# Nanobody mutations against a DUF5615 domain-containing protein

Target, a DUF5615 domain-containing protein from Halobacteria: MSYRVLVGENLDPQTALFLRNRGHDALHVSEVLGSGTEDDAIAKYAREQEYVILTNDRDFVALERTHELKVVLATDNDMPAHEIANTVDELAELVPESTDLGRVTWV

Starting nanobody (VHH): QVQLQESGGGLVQAGGSLRLSCAASGNIDSDYKIGWYRQAPGKEREFVAAIFKHKIEIYADSVKGRFTISRDNAKNTVYLQMNSLKPEDTAVYYCASPKSHYWGQGTQVTVSS

Predicted structure:
Amino acid sequence: MSYRVLVGENLDPQTALFLRNRGHDALHVSEVLGSGTEDDAIAKYAREQEYVILTNDRDFVALERTHELKVVLATDNDMPAHEIANTVDELAELVPESTDLGRVTWV
Amino acid sequence: QVQLQESGGGLVQAGGSLRLSCAASGNIDSDYKIGWYRQAPGKEREFVAAIFKHKIEIYADSVKGRFTISRDNAKNTVYLQMNSLKPEDTAVYYCASPKSHYWGQGTQVTVSS
């Protein structure tokens, strides 16, 4: 099973690499939208491109911003990028269709 | 072959609590991943919660802080403790390992206002 994942600016770009190595279609936001892109623009891009957003930013998940999106919120700021990617990969095994995820999934 | 059996559903008033059980039987390996899903009438099935072997707990935002998932490895059973229930929690609840194509038959939860 694979997801399309847009990895948020505050997460290590290696997270996207580890996800790609697991067969996911993953990009770090800096690869496509430039540094400092506003959160609403990131959300618009993810919605248009059908990405699941992976972020550790609790402020990102405001209801109006994340309408019609799937966001995976990583809650342990000390988790290394490899473990974050492994957790998302395990989530994809459990929820094979990302459309079965709710608006925000806490990991 | 793995068989999954849900129990613990029922009718409850808003604000109430229920505990669902998912008993797994058959040829279960220790890395087996089981999650809870729900489907309300006329809606798509949605993910609710999962627990991984290292006690990593994953929740949909709609249930975070109200539902607690746990696992008893000795009984091969996963539990979903549902507190502060709301009418929108009304659904058939399934436990499943979708990658392995194992699904329970479902248990109805109905929350009245």
């Amino acid at each position: 099973m694979s997801y399309r994942v847009l990895v948020g600016e505050n997460l290590d770009p290696q997270t996207a690499l580890f996800l790609r190595n697991r067969g996911h279609d993953a990009l770090h936001v800096s690869e496509v939208l430039g540094s400092g892109t506003e959160d609403d623009a990131i959300a618009k891009y993810a919605r248009e491109q059908e990405y699941v957003i992976l972020t550790n930013d609790r402020d990102f998940v405001a209801l109006e911003r994340t309408h019609e999106l799937k966001v995976v919120l990583a809650t342990d700021n000390d988790m290394p990028a490899h473990e974050i990617a492994n957790t998302v990969d395990e989530l994809a095994e459990l929820v094979p269709e990302s459309t079965d995820l709710g608006r925000v999934t806490w990991v | 072959q793995v068989q999954l059996q849900e129990s613990g559903g029922g009718l409850v008033q808003a604000g109430g609590s229920l505990r669902l059980s998912c008993a797994a039987s058959g040829n279960i390996d220790s890395d087996y991943k089981i999650g809870w899903y729900r489907q309300a009438p006329g809606k798509e099935r949605e993910f609710v919660a999962a627990i991984f072997k290292h006690k990593i707990e994953i929740y949909a935002d709609s249930v975070k802080g109200r539902f607690t998932i746990s696992r008893d490895n000795a009984k091969n059973t996963v539990y979903l403790q549902m507190n502060s229930l709301k009418p929108e929690d009304t659904a058939v609840y399934y436990c499943a390992s979708p990658k392995s194509h194992y699904w329970g038959q479902g248990t109805q939860v109905t929350v009245s206002s």

The site combined a helical stretch of the target (Thr87, Glu90, Leu91, Glu93, Leu94), the adjoining Val95, Pro96 and Asp100, and a strand from Val104 to Val107. The starting nanobody met the helix with Lys33, Ala50, Phe52, Pro98 and Lys99, while its Ile58, Tyr59, Asp61 and Lys64 lay along the strand.

All structures and binding outcomes here were computed, not measured. Numbering runs sequentially along each chain and follows no antibody scheme. Residues belong to the nanobody unless marked as the target's, and the parent is the best design at that point.

## Pro98Ala

For the Pro98Ala variant, predicted affinity declined sharply. Pro98, in CDR3, had rested against target Leu94 and Pro96, and with alanine the binder could not be placed reliably. The proline ring may have supplied both a nonpolar surface and a restraint on the loop.

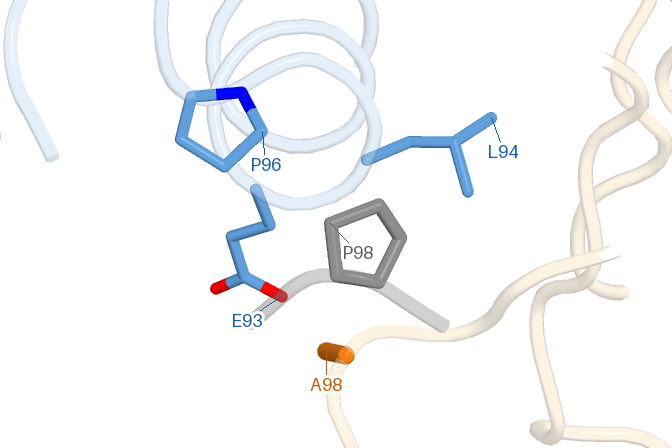
Pro98Ala laid onto the parent's pose near target Glu93, Leu94 and Pro96, with the old side chain gray, the new one orange and target residues blue. In every panel, a dashed line is a polar contact in that particular model; the discussion ignores those that don't recur across predictions.

## Phe52Trp

Upon Phe52Trp, the complex was predicted to form about as readily, and the parent stayed. In CDR2, Phe52 had leaned on target Glu90. Tryptophan hydrogen-bonded to that residue and reached target Leu91 and Leu94. However, the pose shifted and broke backbone hydrogen bonds to target Asp100 and Trp106, so gains and losses may have cancelled.

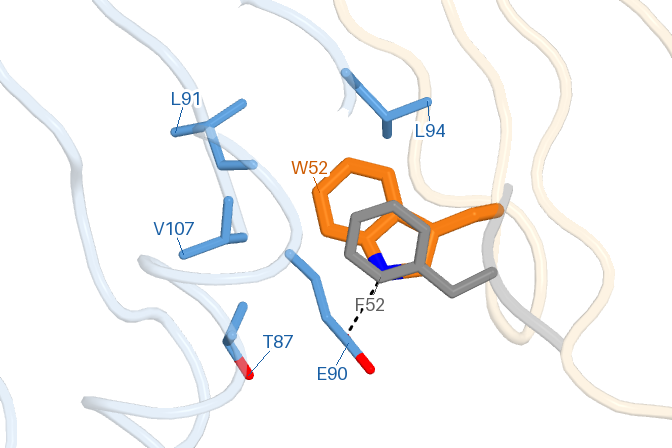
Phe52Trp beside target Glu90, Leu91 and Leu94.

## Gly35Thr

The Gly35Thr binder was predicted to bind far more weakly than the parent. Gly35, in CDR1, had only grazed target Leu94, and threonine left no dependable pose. A branched side chain probably needed more room than this spot offered.

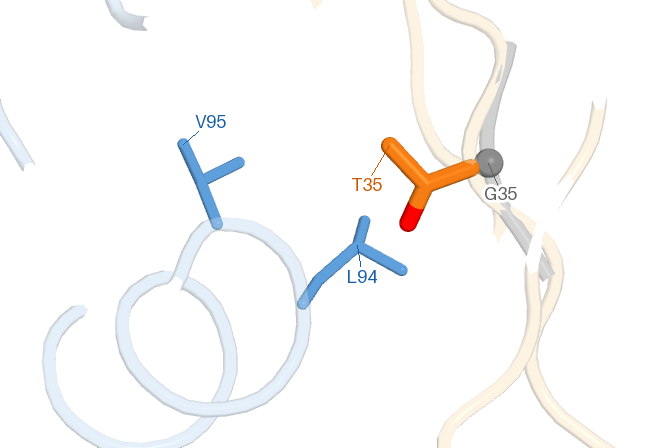
Gly35Thr laid onto the parent's pose, with target Leu94 and Val95.

## Ile58Phe

With Ile58Phe, predicted binding suffered. Ile58, in CDR2, had sat against target Leu91 and Val107, between helix and strand, and the variant found no convincing placement. Phenylalanine is also hydrophobic, which suggested a problem of size or shape.

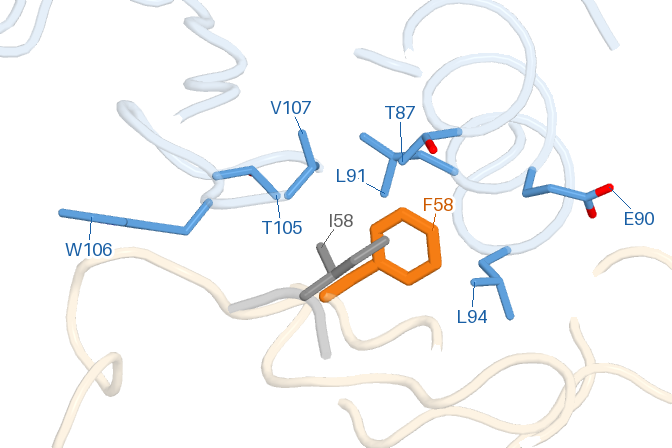
Ile58Phe among target Leu91, Thr105, Trp106 and Val107.

## Phe52Leu

For the Phe52Leu variant, predicted affinity improved greatly, and it became the parent. Where phenylalanine had met only target Glu90, leucine also engaged target Leu91 and Leu94. The pose shifted: Lys33 reached target Leu94, Ile56 took over from Ile58 against target Val107, and the Lys53 backbone hydrogen-bonded to target Glu90. Backbone-to-backbone bonds with target Asp100 and Trp106 were lost.

Tryptophan had reached the same leucines without benefit, so the gain may have come from how the compact side chain let its neighbours settle.

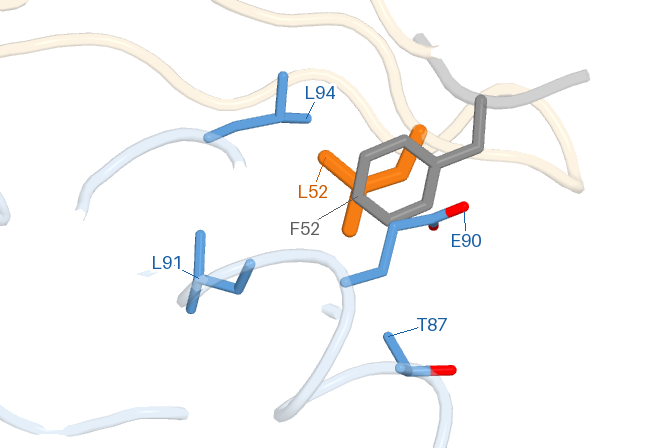
Phe52Leu beside target Thr87, Glu90, Leu91 and Leu94.

## Glu57Gln

Upon Glu57Gln, the modelled complex formed about as readily, and the mutation was not kept. Glu57, in CDR2, had no lasting contact, and glutamine merely brushed target Trp106. The negative charge here seemed to matter little.

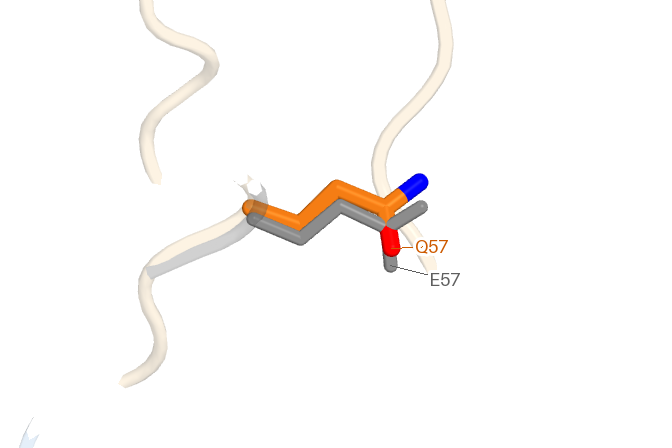
Glu57Gln, with no target residue near enough to draw.

## Gly35Arg and Leu52Gln

The binder carrying Gly35Arg and Leu52Gln was predicted to bind far more weakly than the parent. Leu52 had covered target Glu90, Leu91 and Leu94, with Gly35 just reaching the last of these, but the variant had no reliable pose. Crowding by arginine or the polarity of glutamine could have been responsible, and the pair did not separate the two.

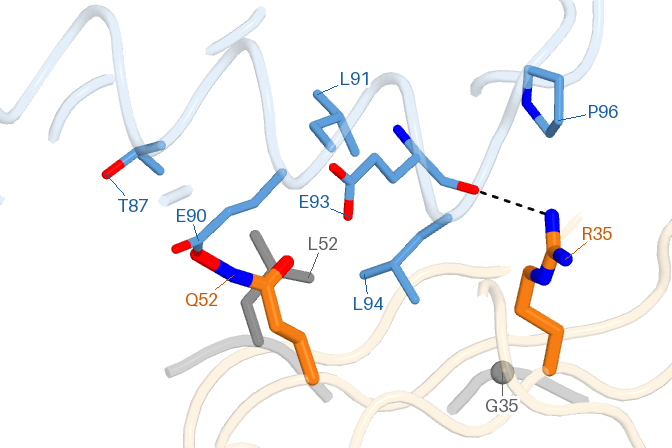
Gly35Arg and Leu52Gln near target Glu90, Leu91, Leu94 and Pro96.

## Ile56Leu

As for Ile56Leu, predicted binding suffered. Both isomers lay against target Val107 from CDR2, but the variant lost the hydrogen bond between the Lys53 backbone and target Glu90. Moving the side-chain branch may have nudged the loop.

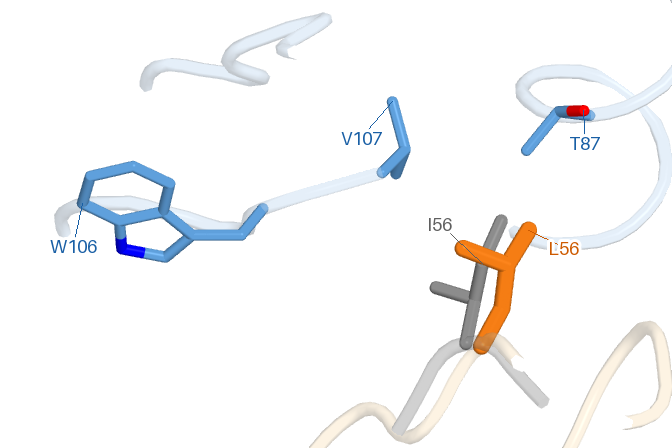
Ile56Leu with target Thr87, Trp106 and Val107.

## Asp31Asn and Glu57Met

For the variant with Asp31Asn and Glu57Met, predicted affinity held about steady, and the parent stayed. Neither position, in CDR1 and CDR2 respectively, kept in contact with the target before or after. The Lys53 bond to target Glu90 disappeared here too, so its loss alone was unlikely to explain the Ile56Leu result.

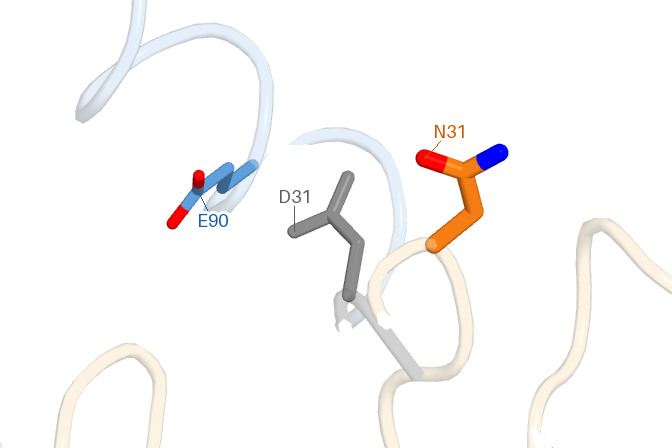
Asp31Asn with target Glu90.

## Gly35Ser and Lys99Phe

Upon Gly35Ser and Lys99Phe, the complex was predicted to form much less readily. Lys99, in CDR3, had lain against target Glu93 and formed a salt bridge with it, which phenylalanine cannot do. Serine added a side chain close to target Leu94. No trustworthy pose emerged, and either mutation could have been the cause.

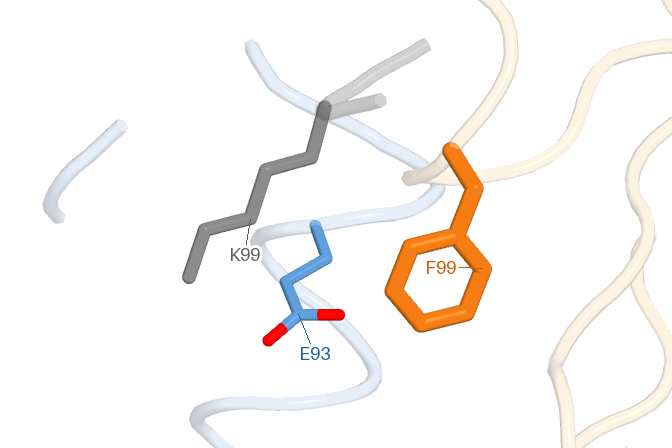
Lys99Phe laid onto the parent's pose, next to target Glu93.

## Pro98Gly

The Pro98Gly binder was expected to bind more weakly than the parent. In this parent, proline only skimmed target Glu93 and Leu94, as did glycine. Neighbouring Lys99, however, lost its packing and salt bridge with target Glu93, and a new salt bridge from Lys53 to target Glu90 did not compensate. Together with Pro98Ala, this suggested that proline held CDR3 in shape.

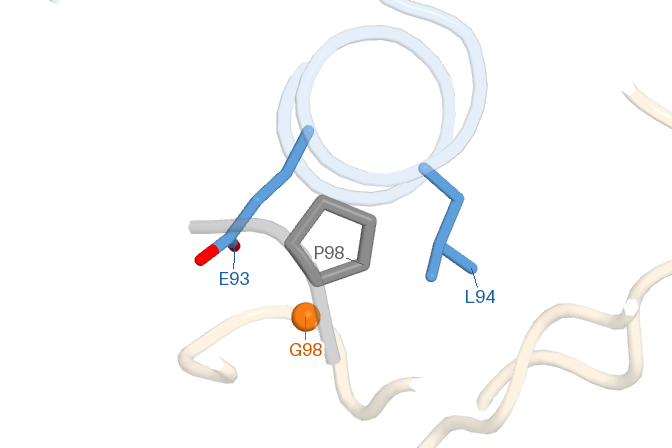
Pro98Gly near target Glu93 and Leu94, with the parent laid onto the variant's pose.

## Leu52His

With Leu52His, computed binding suffered. Histidine kept the contact with target Glu90 but let go of target Leu91 and Leu94, perhaps because its small polar ring suited them poorly. The pose shifted, undoing the contacts that Lys33, Lys53 and Ile56 had gained with leucine. Ile58 picked up target Thr87 and Val107, while Glu44 came close to the like charge of target Asp100.

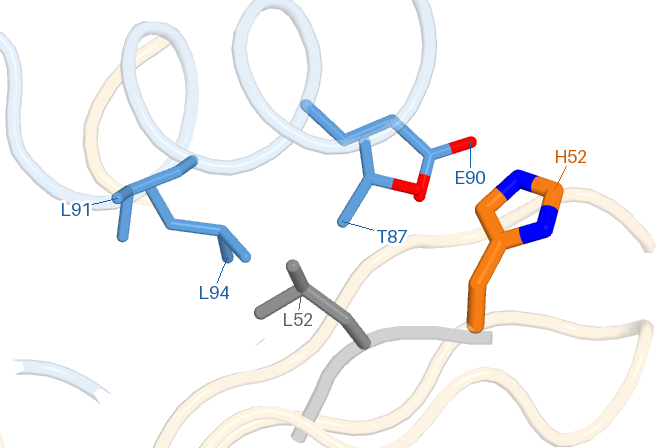
Leu52His beside target Thr87, Glu90, Leu91 and Leu94.

## Ile58Arg

For the Ile58Arg variant, predicted affinity fell steeply. Ile58 had nestled against target Leu91 and Thr105, and with arginine the binder's position was unresolved. A long, charged side chain probably fitted badly in a largely nonpolar space where phenylalanine had also fared poorly.

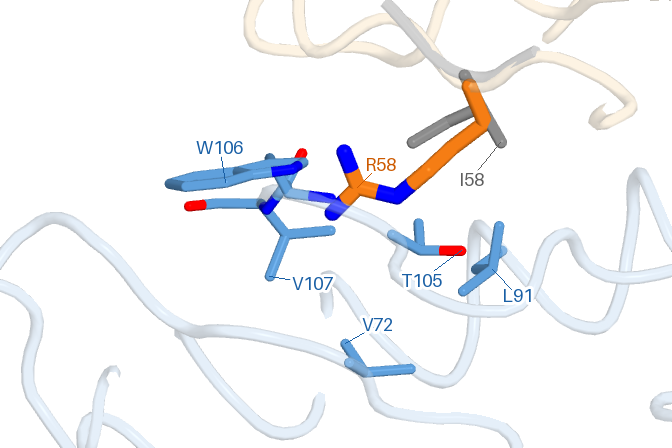
Ile58Arg laid onto the parent's pose, among target Val72, Leu91, Thr105 and Val107.

## Leu52Phe and Glu57Asp

Upon Leu52Phe and Glu57Asp, the modelled complex formed less readily. The restored phenylalanine touched target Thr87 and Leu94 but not target Glu90 or Leu91, and the Lys53 backbone bond was lost. Asp57, like glutamate, had no stable contact. The earlier Phe52Leu result pointed to position 52 as the likelier cause, although aspartate was not tested alone.

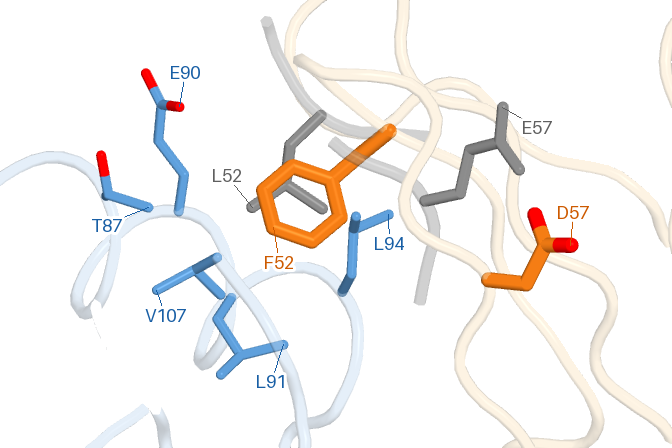
Leu52Phe and Glu57Asp with target Thr87, Glu90, Leu91 and Leu94.

## His54Asn and Ile56Thr

The binder with His54Asn and Ile56Thr was predicted to bind more strongly than the parent, and both CDR2 mutations were carried forward. His54 had made no consistent contact, whereas asparagine lightly touched target Val107. Threonine traded isoleucine's packing against target Val107 for glancing contact with target Trp106 and Val107, and Leu52 came away from target Leu94.

These contacts did not explain the gain, and neither mutation could be credited separately.

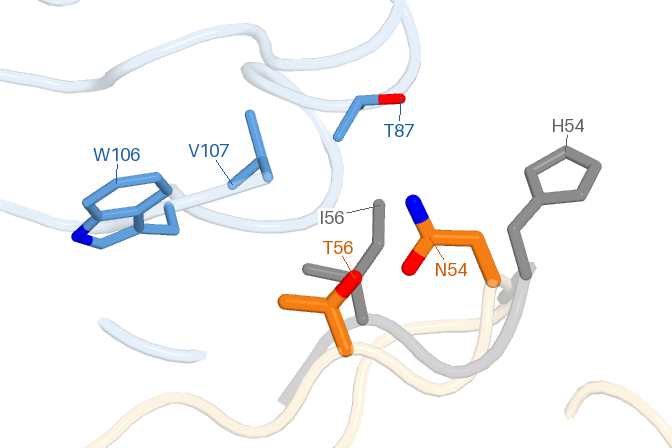
His54Asn and Ile56Thr near target Thr87, Trp106 and Val107.

## Gly35Leu and Leu52Arg

As for Gly35Leu with Leu52Arg, predicted binding suffered badly. Leu52 had rested on target Glu90 and Val107. Arginine formed a salt bridge with target Glu90 and a hydrogen bond to target Thr87, while Leu35 pressed on target Leu94, which glycine had hardly reached.

The binder shifted, gaining framework contacts with target Asp100 but pulling Ala50 off target Leu94 and Lys33 off target Glu90. Bulk at position 35 may have displaced it, in line with the other Gly35 variants, though arginine could have contributed.

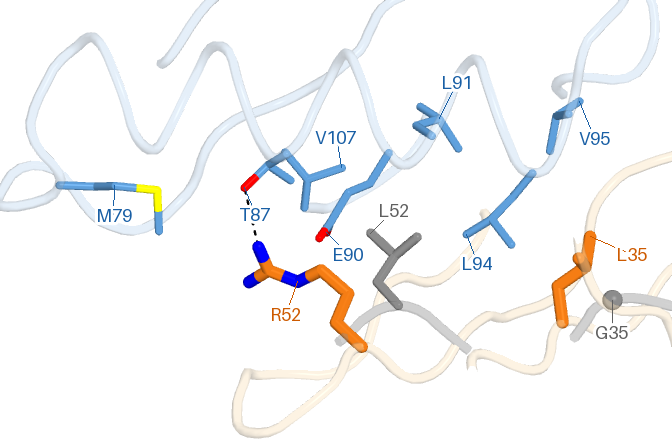
Gly35Leu and Leu52Arg among target Thr87, Glu90, Leu94 and Val95.

## Ile34Met and Ile58Val

For the variant with Ile34Met and Ile58Val, predicted affinity was essentially unchanged, and neither mutation was kept. Position 34, in CDR1, stayed at the fringe of target Leu94. Valine preserved isoleucine's contacts with target Leu91 and Thr105, suggesting that a slightly smaller branched side chain could do the same job.

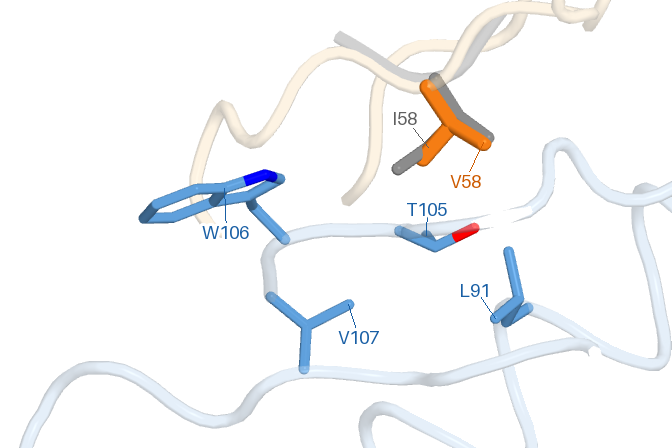
Ile58Val with target Leu91, Thr105, Trp106 and Val107.

## Lys33Asn and Leu52Tyr

Upon Lys33Asn and Leu52Tyr, the complex was predicted to form about as readily, and the parent stayed. In CDR1, Asn33 remained against target Leu94 but lacked lysine's contact with target Glu90 and its salt bridge to target Glu93. Tyr52 exchanged leucine's contacts for packing against target Thr87 and Leu94, and hydrogen-bonded to the backbone of target Thr87 and Leu91.

Pro98 also settled onto target Glu93 and Leu94, while Lys53 lost its backbone bond and Lys99 its packing. The changes may have offset one another, so neither mutation was shown to be neutral alone.

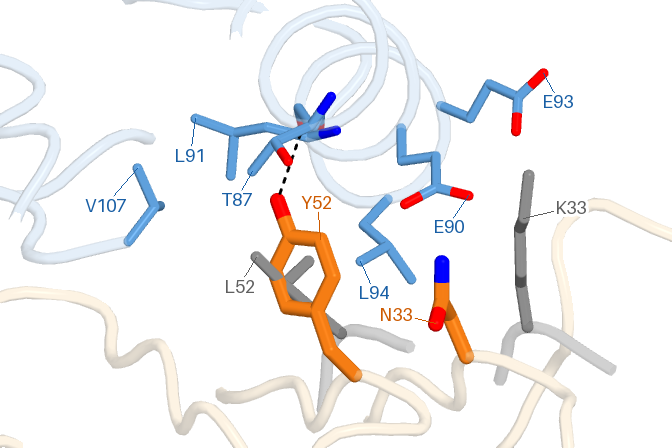
Lys33Asn and Leu52Tyr beside target Thr87, Glu90, Leu91, Glu93 and Leu94.

## Final design: Phe52Leu, His54Asn and Ile56Thr

Best design overall: QVQLQESGGGLVQAGGSLRLSCAASGNIDSDYKIGWYRQAPGKEREFVAAILKNKTEIYADSVKGRFTISRDNAKNTVYLQMNSLKPEDTAVYYCASPKSHYWGQGTQVTVSS

This design was predicted to bind far better than the starting nanobody, and its interface was modelled with moderate confidence.

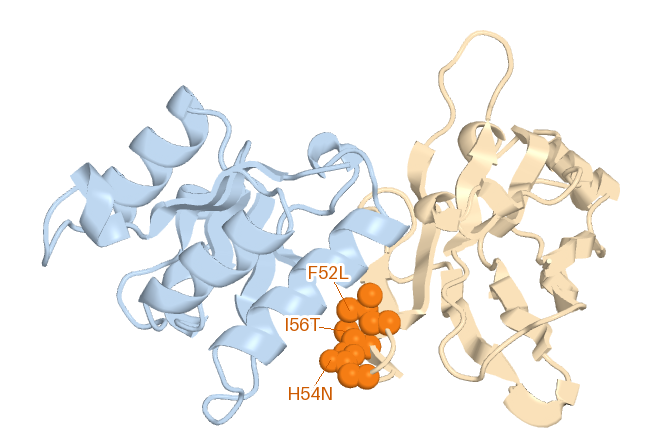
The whole final complex, with the target pale blue, the binder pale orange and side chains that differ from the start as orange spheres.

## What the predictions favored

The predictions favored compact nonpolar side chains against the target's helix and strand. Leucine at position 52 gave the only large gain, although tyrosine matched it when paired with Asn33. Position 58 suited isoleucine, and apparently valine, against target Leu91 and Thr105. The small polar pair Asn54 and Thr56 was preferred near target Val107, for reasons the contacts left unclear.

Around this core, Lys33 and Lys99 paired with target Glu93, and position 98 did best as proline. Ala50 lay against target Leu94, while framework residues Tyr37, Phe47, Asp61 and Lys64 held the stretch from target Leu94 to Val104, though none of these five was varied.

The predictions argued against replacing Gly35, since every variant that did so fared far worse, although only threonine was tested alone. They also disfavored phenylalanine or arginine at 58, alanine or glycine at 98, and histidine or phenylalanine in place of Leu52.